Mutations in a nanobody against an Apibacter DUF1508 domain-containing protein

Target, the DUF1508 domain-containing protein from Apibacter: MIYPRNNKKFYFEIDKNEDNLFYFQLKDEEGNIYLERGAYTYKTNCKHGIKSVIRNSKNRERFIIKQASNKKWTCSLTAGNGRAIAFTPYFKTKFRIEKFVEDLPRKVHLAKFSDKTKRIPQWTINN

Starting nanobody, numbered sequentially along the chain: DVQLQASGGGSVQAGGSLRLSCVASQNVLPFFSIGWYRQVPGSQRERVALIADGIITYAGSVEGRFTISRDNAKNSIYLQMNNLKPEDSAVYYCRAQRARGYWGQGTQVTVSS

Modelled complex:
């Protein structure tokens, strides 16, 4: 049994995929993924996507839980116009996705930002 | 997670046309970047067309001849290929991607001189 961690850090990470397109993921320090969306041609649209997640996650009605065709469960977060703006991982049961989603607004609220696409030149990494 | 089925390949004379189709197993295409790639044996896959967040791009070698499109109601993407050249012969793959990508099975296109 693991006891609650009051100071666990969460962050929105922007990175590029293998096709050089931008995406974001809401993560913790252990690399667990809570929400993601992409891909985007431009980083500014990716950043706008993150802002949309922050705004819409305050409304519980915008979390839409669905069973996928593989019998697993997932959740989409939607904007006011109904467009999906982020997705959770898949879970075996509805109960697990419901519990997972229940805490998402708190994680979004606590999250900081990390932009992995701002690479430091090799000569500056060695301090 | 996402299964993609590509079809519409075949043999055609140079100057001819083909239309490729790709159907996704789930109604998620609006939430992914969608592309067409091609590969000749022994080479890297080349991206020939992409729709990403509403922005369409093409490889220079196919621009003006190929058109990518999407039909969200049919959960499908298409590649219209006009004025085909022998150099366009390849296995064509559709791809849906965000952090990770998912590939369709390839469909062979063969263009004869």
């Amino acid at each position: 049994m693991i006891y609650p961690r009051n100071n666990k850090k969460f962050y929105f990470e922007i990175d590029k995929n293998e096709d050089n397109l931008f995406y974001f993921q809401l993560k913790d320090e252990e690399g667990n993924i809570y929400l993601e969306r992409g891909a985007y041609t431009y980083k500014t649209n990716c950043k706008h996507g993150i802002k949309s997640v922050i705004r819409n996650s305050k409304n519980r009605e915008r979390f839409i839980i669905k069973q996928a065709s593989n019998k697993k469960w997932t959740c989409s977060l939607t904007a006011g116009n109904g467009r999906a703006i982020a997705f959770t991982p898949y879970f075996k049961t509805k109960f697990r996705i419901e519990k997972f989603v229940e805490d998402l607004p708190r994680k979004v609220h606590l999250a900081k930002f990390s932009d992995k696409t701002k690479r430091i030149p090799q000569w500056t990494i060695n301090n | 997670d996402v299964q993609l089925q590509a079809s519409g390949g075949g043999s055609v004379q140079a100057g001819g046309s083909l239309r490729l189709s790709c159907v996704a197993s789930q109604n998620v295409l609006p939430f992914f970047s969608i592309g067409w790639y091609r590969q000749v044996p022994g080479s890297q896959r080349e991206r020939v067309a992409l729709i990403a967040d509403g922005i369409i791009t093409y490889a220079g070698s196919v621009e003006g001849r190929f058109t990518i499109s999407r039909d969200n109601a049919k959960n499908s993407i298409y590649l219209q290929m006009n004025n085909l050249k022998p150099e366009d012969s390849a296995v064509y793959y559709c791809r849906a991607q965000r952090a990770r990508g998912y590939w369709g099975q390839g469909t062979q296109v063969t263009v004869s001189s």

All structures, and all gains, losses or unchanged results, are computational estimates rather than measurements.

Trial 1. S33E (CDR1), I55R (CDR2) and Q97G (CDR3) give a far poorer predicted binder, so the starting design remains the template. In the template, Ser33 hydrogen-bonds to the backbone of target Ala39, Ile55 lies against target Tyr42, and Gln97 hydrogen-bonds to target Asn17 and Asp19. The variant has no reliably modelled pose. Bringing charge to two close contacts while removing a polar side chain could be disruptive, but the effects cannot be separated.

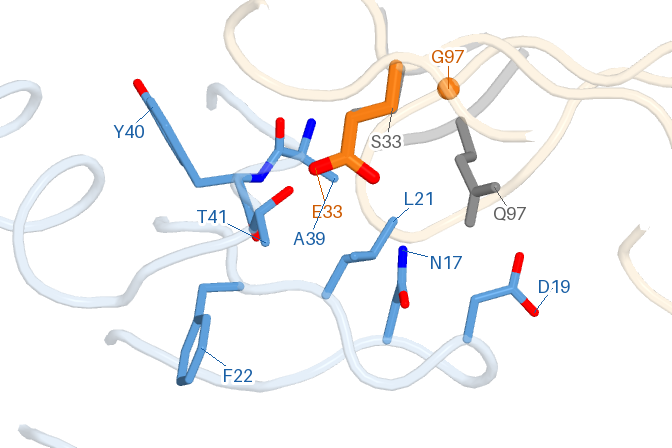
Q97G and S33E laid onto the template's pose near target Asn17, Asp19, Leu21 and Ala39, with old side chains gray, new ones orange and target residues blue. The close-ups each come from a single predicted structure, whose polar contacts are dashed; the text follows the consensus of the predictions, so the two can differ.

Trial 2. With S33F, Q97Y and R98S (CDR3), computed binding goes down sharply, and the template stays. Phe33 reaches target Leu21 but cannot make the serine's hydrogen bond, while Tyr97 still bonds to target Asn17 and Asp19. Ser98 exchanges the arginine's salt bridge with target Glu36 for a backbone bond to target Gly38. The pose shifts, possibly to accommodate the new rings, pulling binder Phe31 off target Ala84 and Phe87.

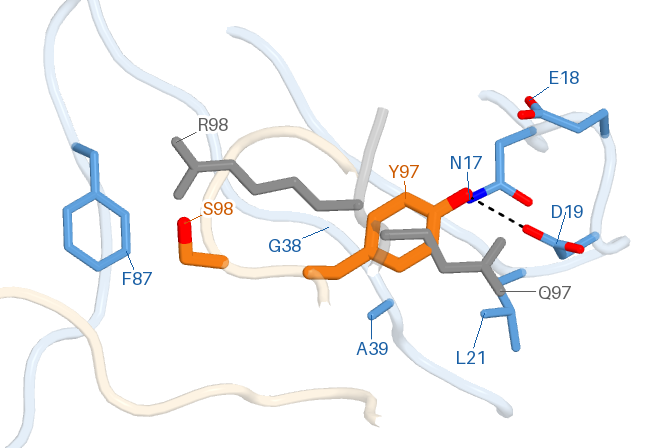
Q97Y and R98S near target Asn17, Asp19, Gly38 and Ala39.

Trial 3. F31Q (CDR1), R95L (CDR3) and R98Y are expected to reduce affinity greatly and are dropped. Phe31 rests on target strand residues Ala84 and Phe87, whereas polar Gln31 keeps only the latter. Leu95 cannot replace the arginine's salt bridges to target loop residues Glu18 and Asp19, and Tyr98 meets target Glu36 without a complementary charge. Weaker pairing with these acidic residues probably contributes.

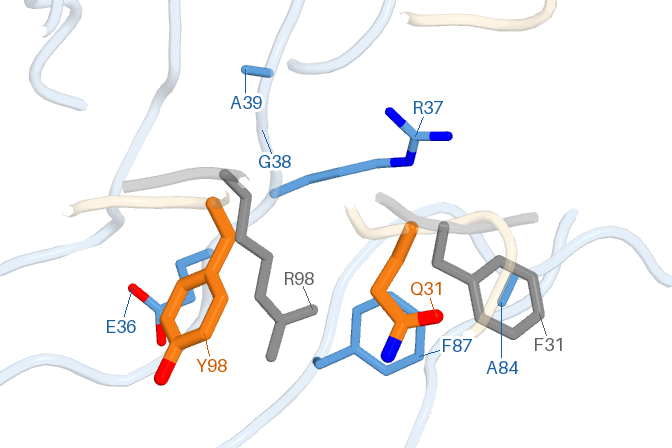
R98Y and F31Q near target Glu36, Gly38, Ala84 and Phe87.

Trial 4. F31T with R98Y comes out far behind in the prediction, leaving the template unchanged. No dependable pose emerges, even with binder Arg95 intact. Threonine offers less nonpolar surface than Phe31 presented to target Ala84 and Phe87, and tyrosine lacks the charge that paired with target Glu36. Either change may be responsible.

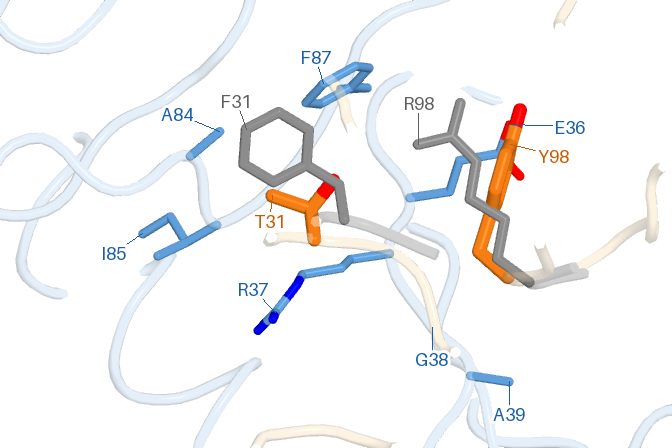
R98Y and F31T near target Glu36, Gly38, Ala84 and Phe87.

Trial 5. I34V in CDR1 yields a better predicted binder, which becomes the template. Neither residue touches the target consistently, so contacts do not explain the gain. Removing a methylene group might subtly alter how the nanobody supports this loop.

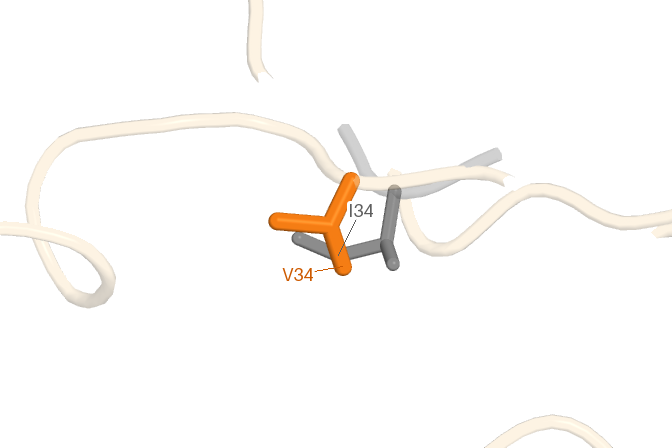
I34V, with no target residue close enough to be drawn.

Trial 6. Predicted affinity is much lower with F32L (CDR1) and A99F (CDR3), and neither is kept. Phe32 only grazes target Gly38, while Leu32 settles against target Arg37. Ala99 sits on target Tyr23, but Phe99 lies against target Glu36 and Tyr90 instead, and binder Arg98 loses its packing on Glu36. The added ring may be crowding its neighbour.

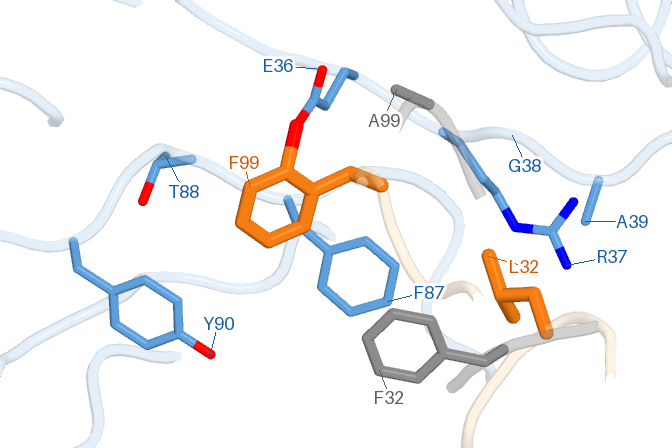
A99F and F32L near target Glu36, Arg37, Gly38 and Tyr90, with the old binder laid onto the new pose.

Trial 7. S33A with R98G comes out ahead in the prediction, and both enter the template. Ala33 stays against target Ala39 without the serine's hydrogen bond. Gly98 retains the backbone bond to target Asn17 but gives up the Glu36 salt bridge, which therefore appears dispensable here. Meanwhile, binder Phe31 extends onto target Ser76 and Ala86, and the backbone of framework Ser25 bonds to target Ser69. Smaller side chains may let CDR1 seat more fully, although neither mutation is isolated.

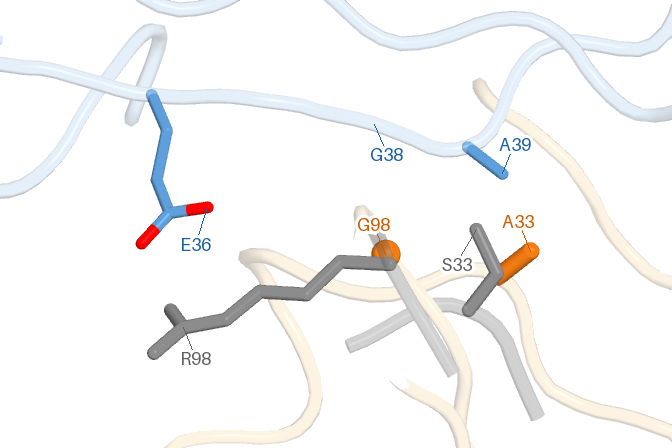
R98G and S33A near target Glu36, Gly38 and Ala39.

Trial 8. P30L (CDR1) and A99R make a poorer predicted binder and are not retained. Leu30, like the proline, only brushes target Arg37. Arg99 keeps the alanine's contact with target Tyr23 and adds a salt bridge to target Glu36, while binder Phe31 leaves target Ala86. The new ion pair evidently does not offset the cost, perhaps of extra bulk or a looser CDR1.

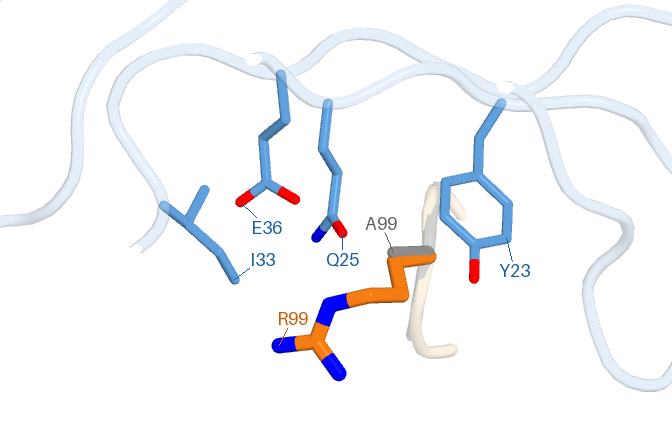
A99R near target Tyr23, Gln25 and Glu36.

Trial 9. Computed binding goes down with A33V alone, so the template keeps alanine. Valine touches target Leu21 as well as Ala39, and binder Asn27 and Val28 gain contacts around target Tyr90. However, hydrogen bonds from binder Gln26 to target Tyr90 and from framework Tyr37 to target Asp19 disappear. The space at position 33 seems too tight for a branched side chain to enter without displacing other contacts.

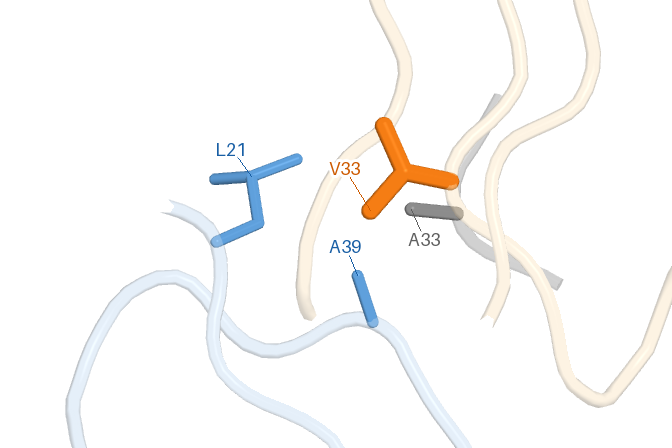
A33V near target Leu21 and Ala39.

Trial 10. F31I with G98Y is expected to reduce affinity substantially, and the template stands. Phe31 spans target Ser76, Ala84, Ala86 and Phe87, whereas Ile31 reaches only Arg37 and Phe87. Tyr98 adds packing on target Glu36 and Gly38, but binder Ala33 and Gln97 lose contact with target Ala39. Hydrophobicity alone may be insufficient at 31, or a ring may fit badly at 98. As in trials 3 and 4, these explanations are confounded.

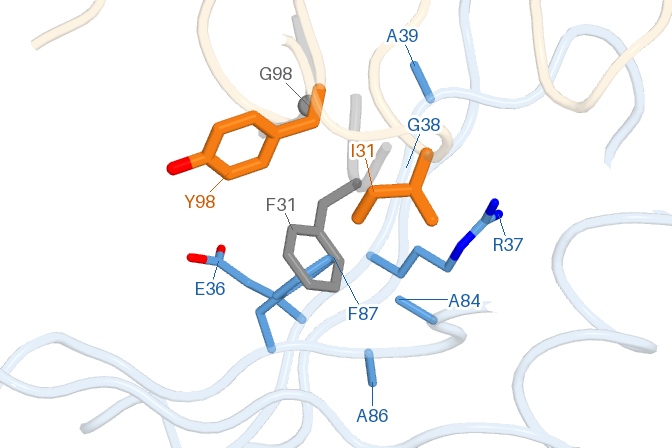
F31I and G98Y near target Glu36, Arg37, Gly38, Ala84 and Phe87.

Trial 11. F32W and A52V (CDR2) come out behind in the prediction and are set aside. Trp32 meets target Phe87 as the phenylalanine does, and Val52 adds target Thr41 to the alanine's contact with Tyr40. Yet binder Ala33, Leu50 and Ile55 separate from target Ala39, Leu21 and Tyr42, respectively. The larger residues may prop the surfaces apart.

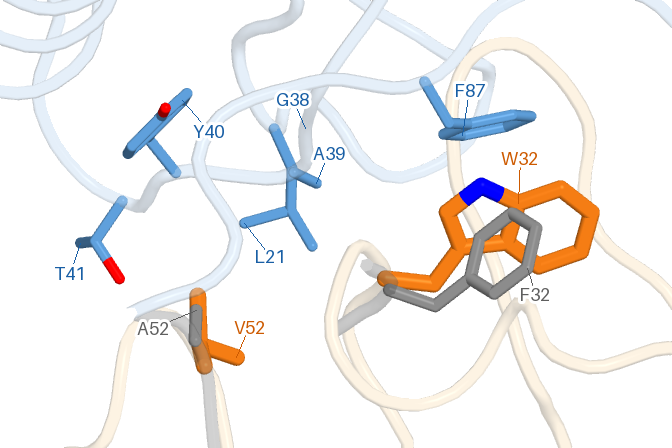
A52V and F32W near target Tyr40, Thr41 and Phe87.

Trial 12. With A99N, predicted affinity is lower, and alanine stays in the template. Both residues rest on target Tyr23, so the contacts offer no clear explanation. Partly burying an amide without gaining a hydrogen bond is one possible cost.

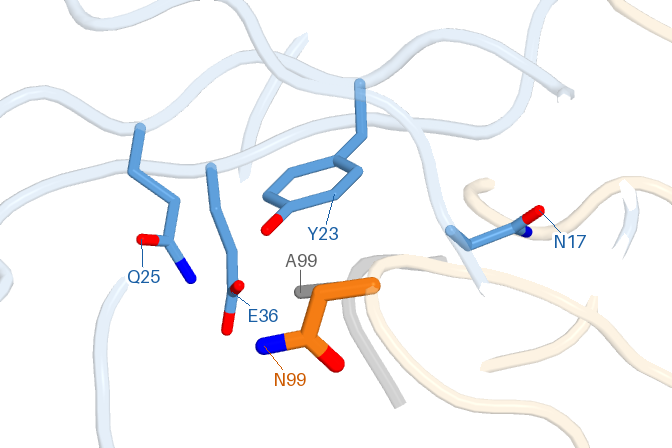
A99N near target Asn17, Tyr23, Gln25 and Glu36.

Trial 13. V28I (CDR1), P30R and Q97S together are expected to enhance affinity and form the new template. Ile28, like valine, hardly reaches target Tyr90. Unlike the proline, Arg30 makes a backbone hydrogen bond to target Arg37 and leans on Ala84. Ser97 preserves the glutamine's bonds to target Asp19 and the Ala39 backbone, loses its Leu21 packing, and restores a bond to Asn17. Binder Phe31 also pairs with the backbone of target Gly38. Closer backbone pairing may underlie the shared gain.

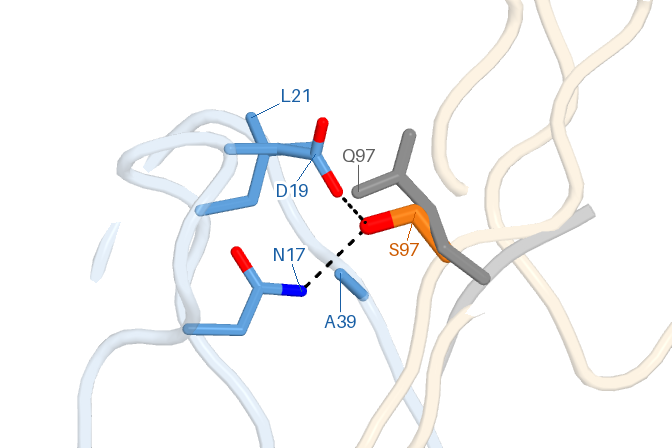
Q97S near target Asn17, Asp19, Leu21 and Ala39.

Trial 14. Computed binding goes down steeply with F31W and A33M, and both are discarded. Of the phenylalanine's broad packing, Trp31 retains only target Phe87, and its backbone bond moves from target Gly38 to Ala39. Met33 leaves target Ala39 for Asp19 and Leu21, and binder Ser25 loses target Ser69. The added bulk plausibly pushes CDR1 out of position.

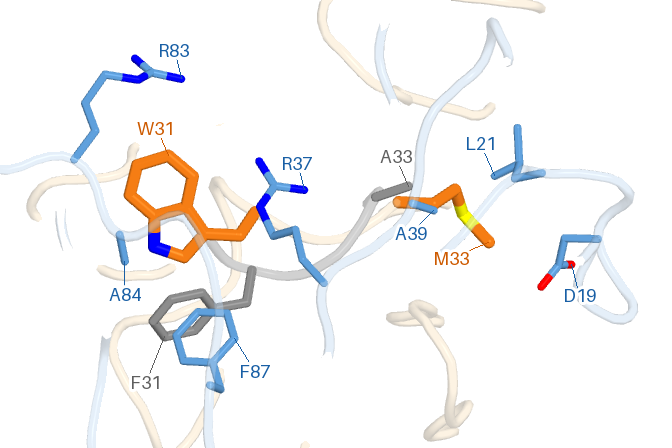
F31W and A33M near target Asp19, Leu21, Ala39, Ala84 and Phe87.

Trial 15. Predicted affinity is higher with F32V and G98K, which join the template. Where Phe32 touched target Phe87, Val32 lies along target Arg37 through Tyr40 and takes over the Gly38 backbone bond from binder Phe31. Binder Leu29 now engages target Arg37 and Ala84. Lys98 keeps the backbone bond to target Asn17 and restores the Glu36 salt bridge. Valine's preference for extended backbones and lysine's flexible, charged chain may both contribute.

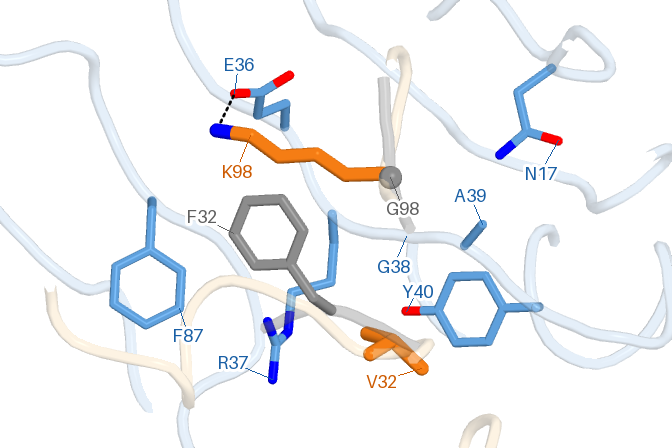
G98K and F32V near target Asn17, Glu36, Arg37, Gly38 and Tyr40.

Trial 16. L50I and D53Y (both CDR2) with K98G produce a far poorer predicted binder, so the template is kept. They alter the Leu50 contact with target Leu21 and the Asp53 contact with target Tyr40, and remove the Glu36 salt bridge. No credible pose results. Glycine at 98 was tolerated earlier, which casts suspicion on the CDR2 changes, though the background now differs.

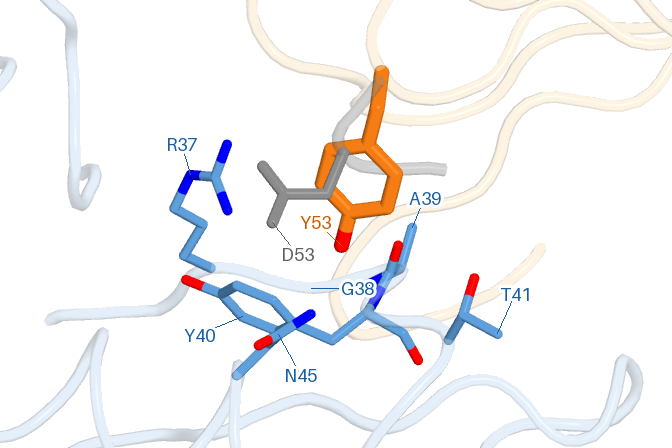
D53Y near target Ala39, Tyr40, Thr41 and Asn45.

The best design overall comes from trial 15. It carries V28I, P30R, F32V, S33A, I34V, Q97S and R98K relative to the start, and is a far better predicted binder with a confidently modelled interface.

Final sequence: DVQLQASGGGSVQAGGSLRLSCVASQNILRFVAVGWYRQVPGSQRERVALIADGIITYAGSVEGRFTISRDNAKNSIYLQMNNLKPEDSAVYYCRASKARGYWGQGTQVTVSS

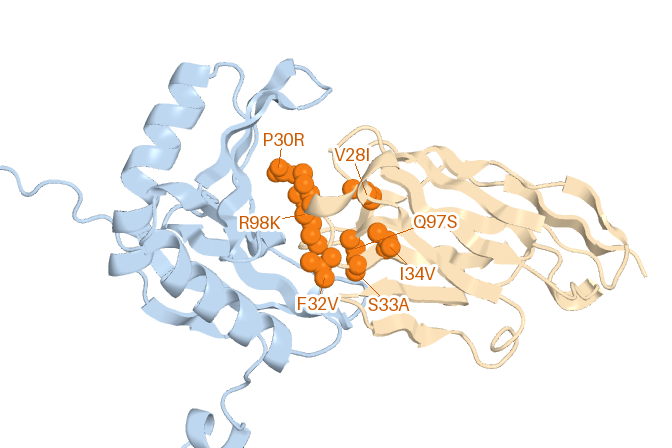
The final complex, with the target pale blue, the binder pale orange and side chains that differ from the start as orange spheres.

The predictions favor a binder that follows target Arg37 through Tyr40 closely, using backbone hydrogen bonds and compact side chains such as Val32 and Ala33. Nearby, binder Leu29 covers target Ala84 and Phe87, while Arg30 hydrogen-bonds to target Thr74, Thr88 and Tyr90. In CDR3, they favor positive Arg95 facing target Glu18 and Asp19, small polar Ser97 beside Asp19, Lys98 facing Glu36, and small Ala99 on Tyr23. Binder Leu50, Asp53 and Ile55 complete the interface against target Leu21, Tyr40 and Tyr42.

The predictions disfavor enlarging binder positions 33 and 99, the only penalties shown by single mutations. Variants with tyrosine at 98 or a replacement for Phe31 also fare badly, though always alongside other changes, and Phe31 is not among the main contacts of the final model. Added bulk that gains a local contact while displacing others is best avoided.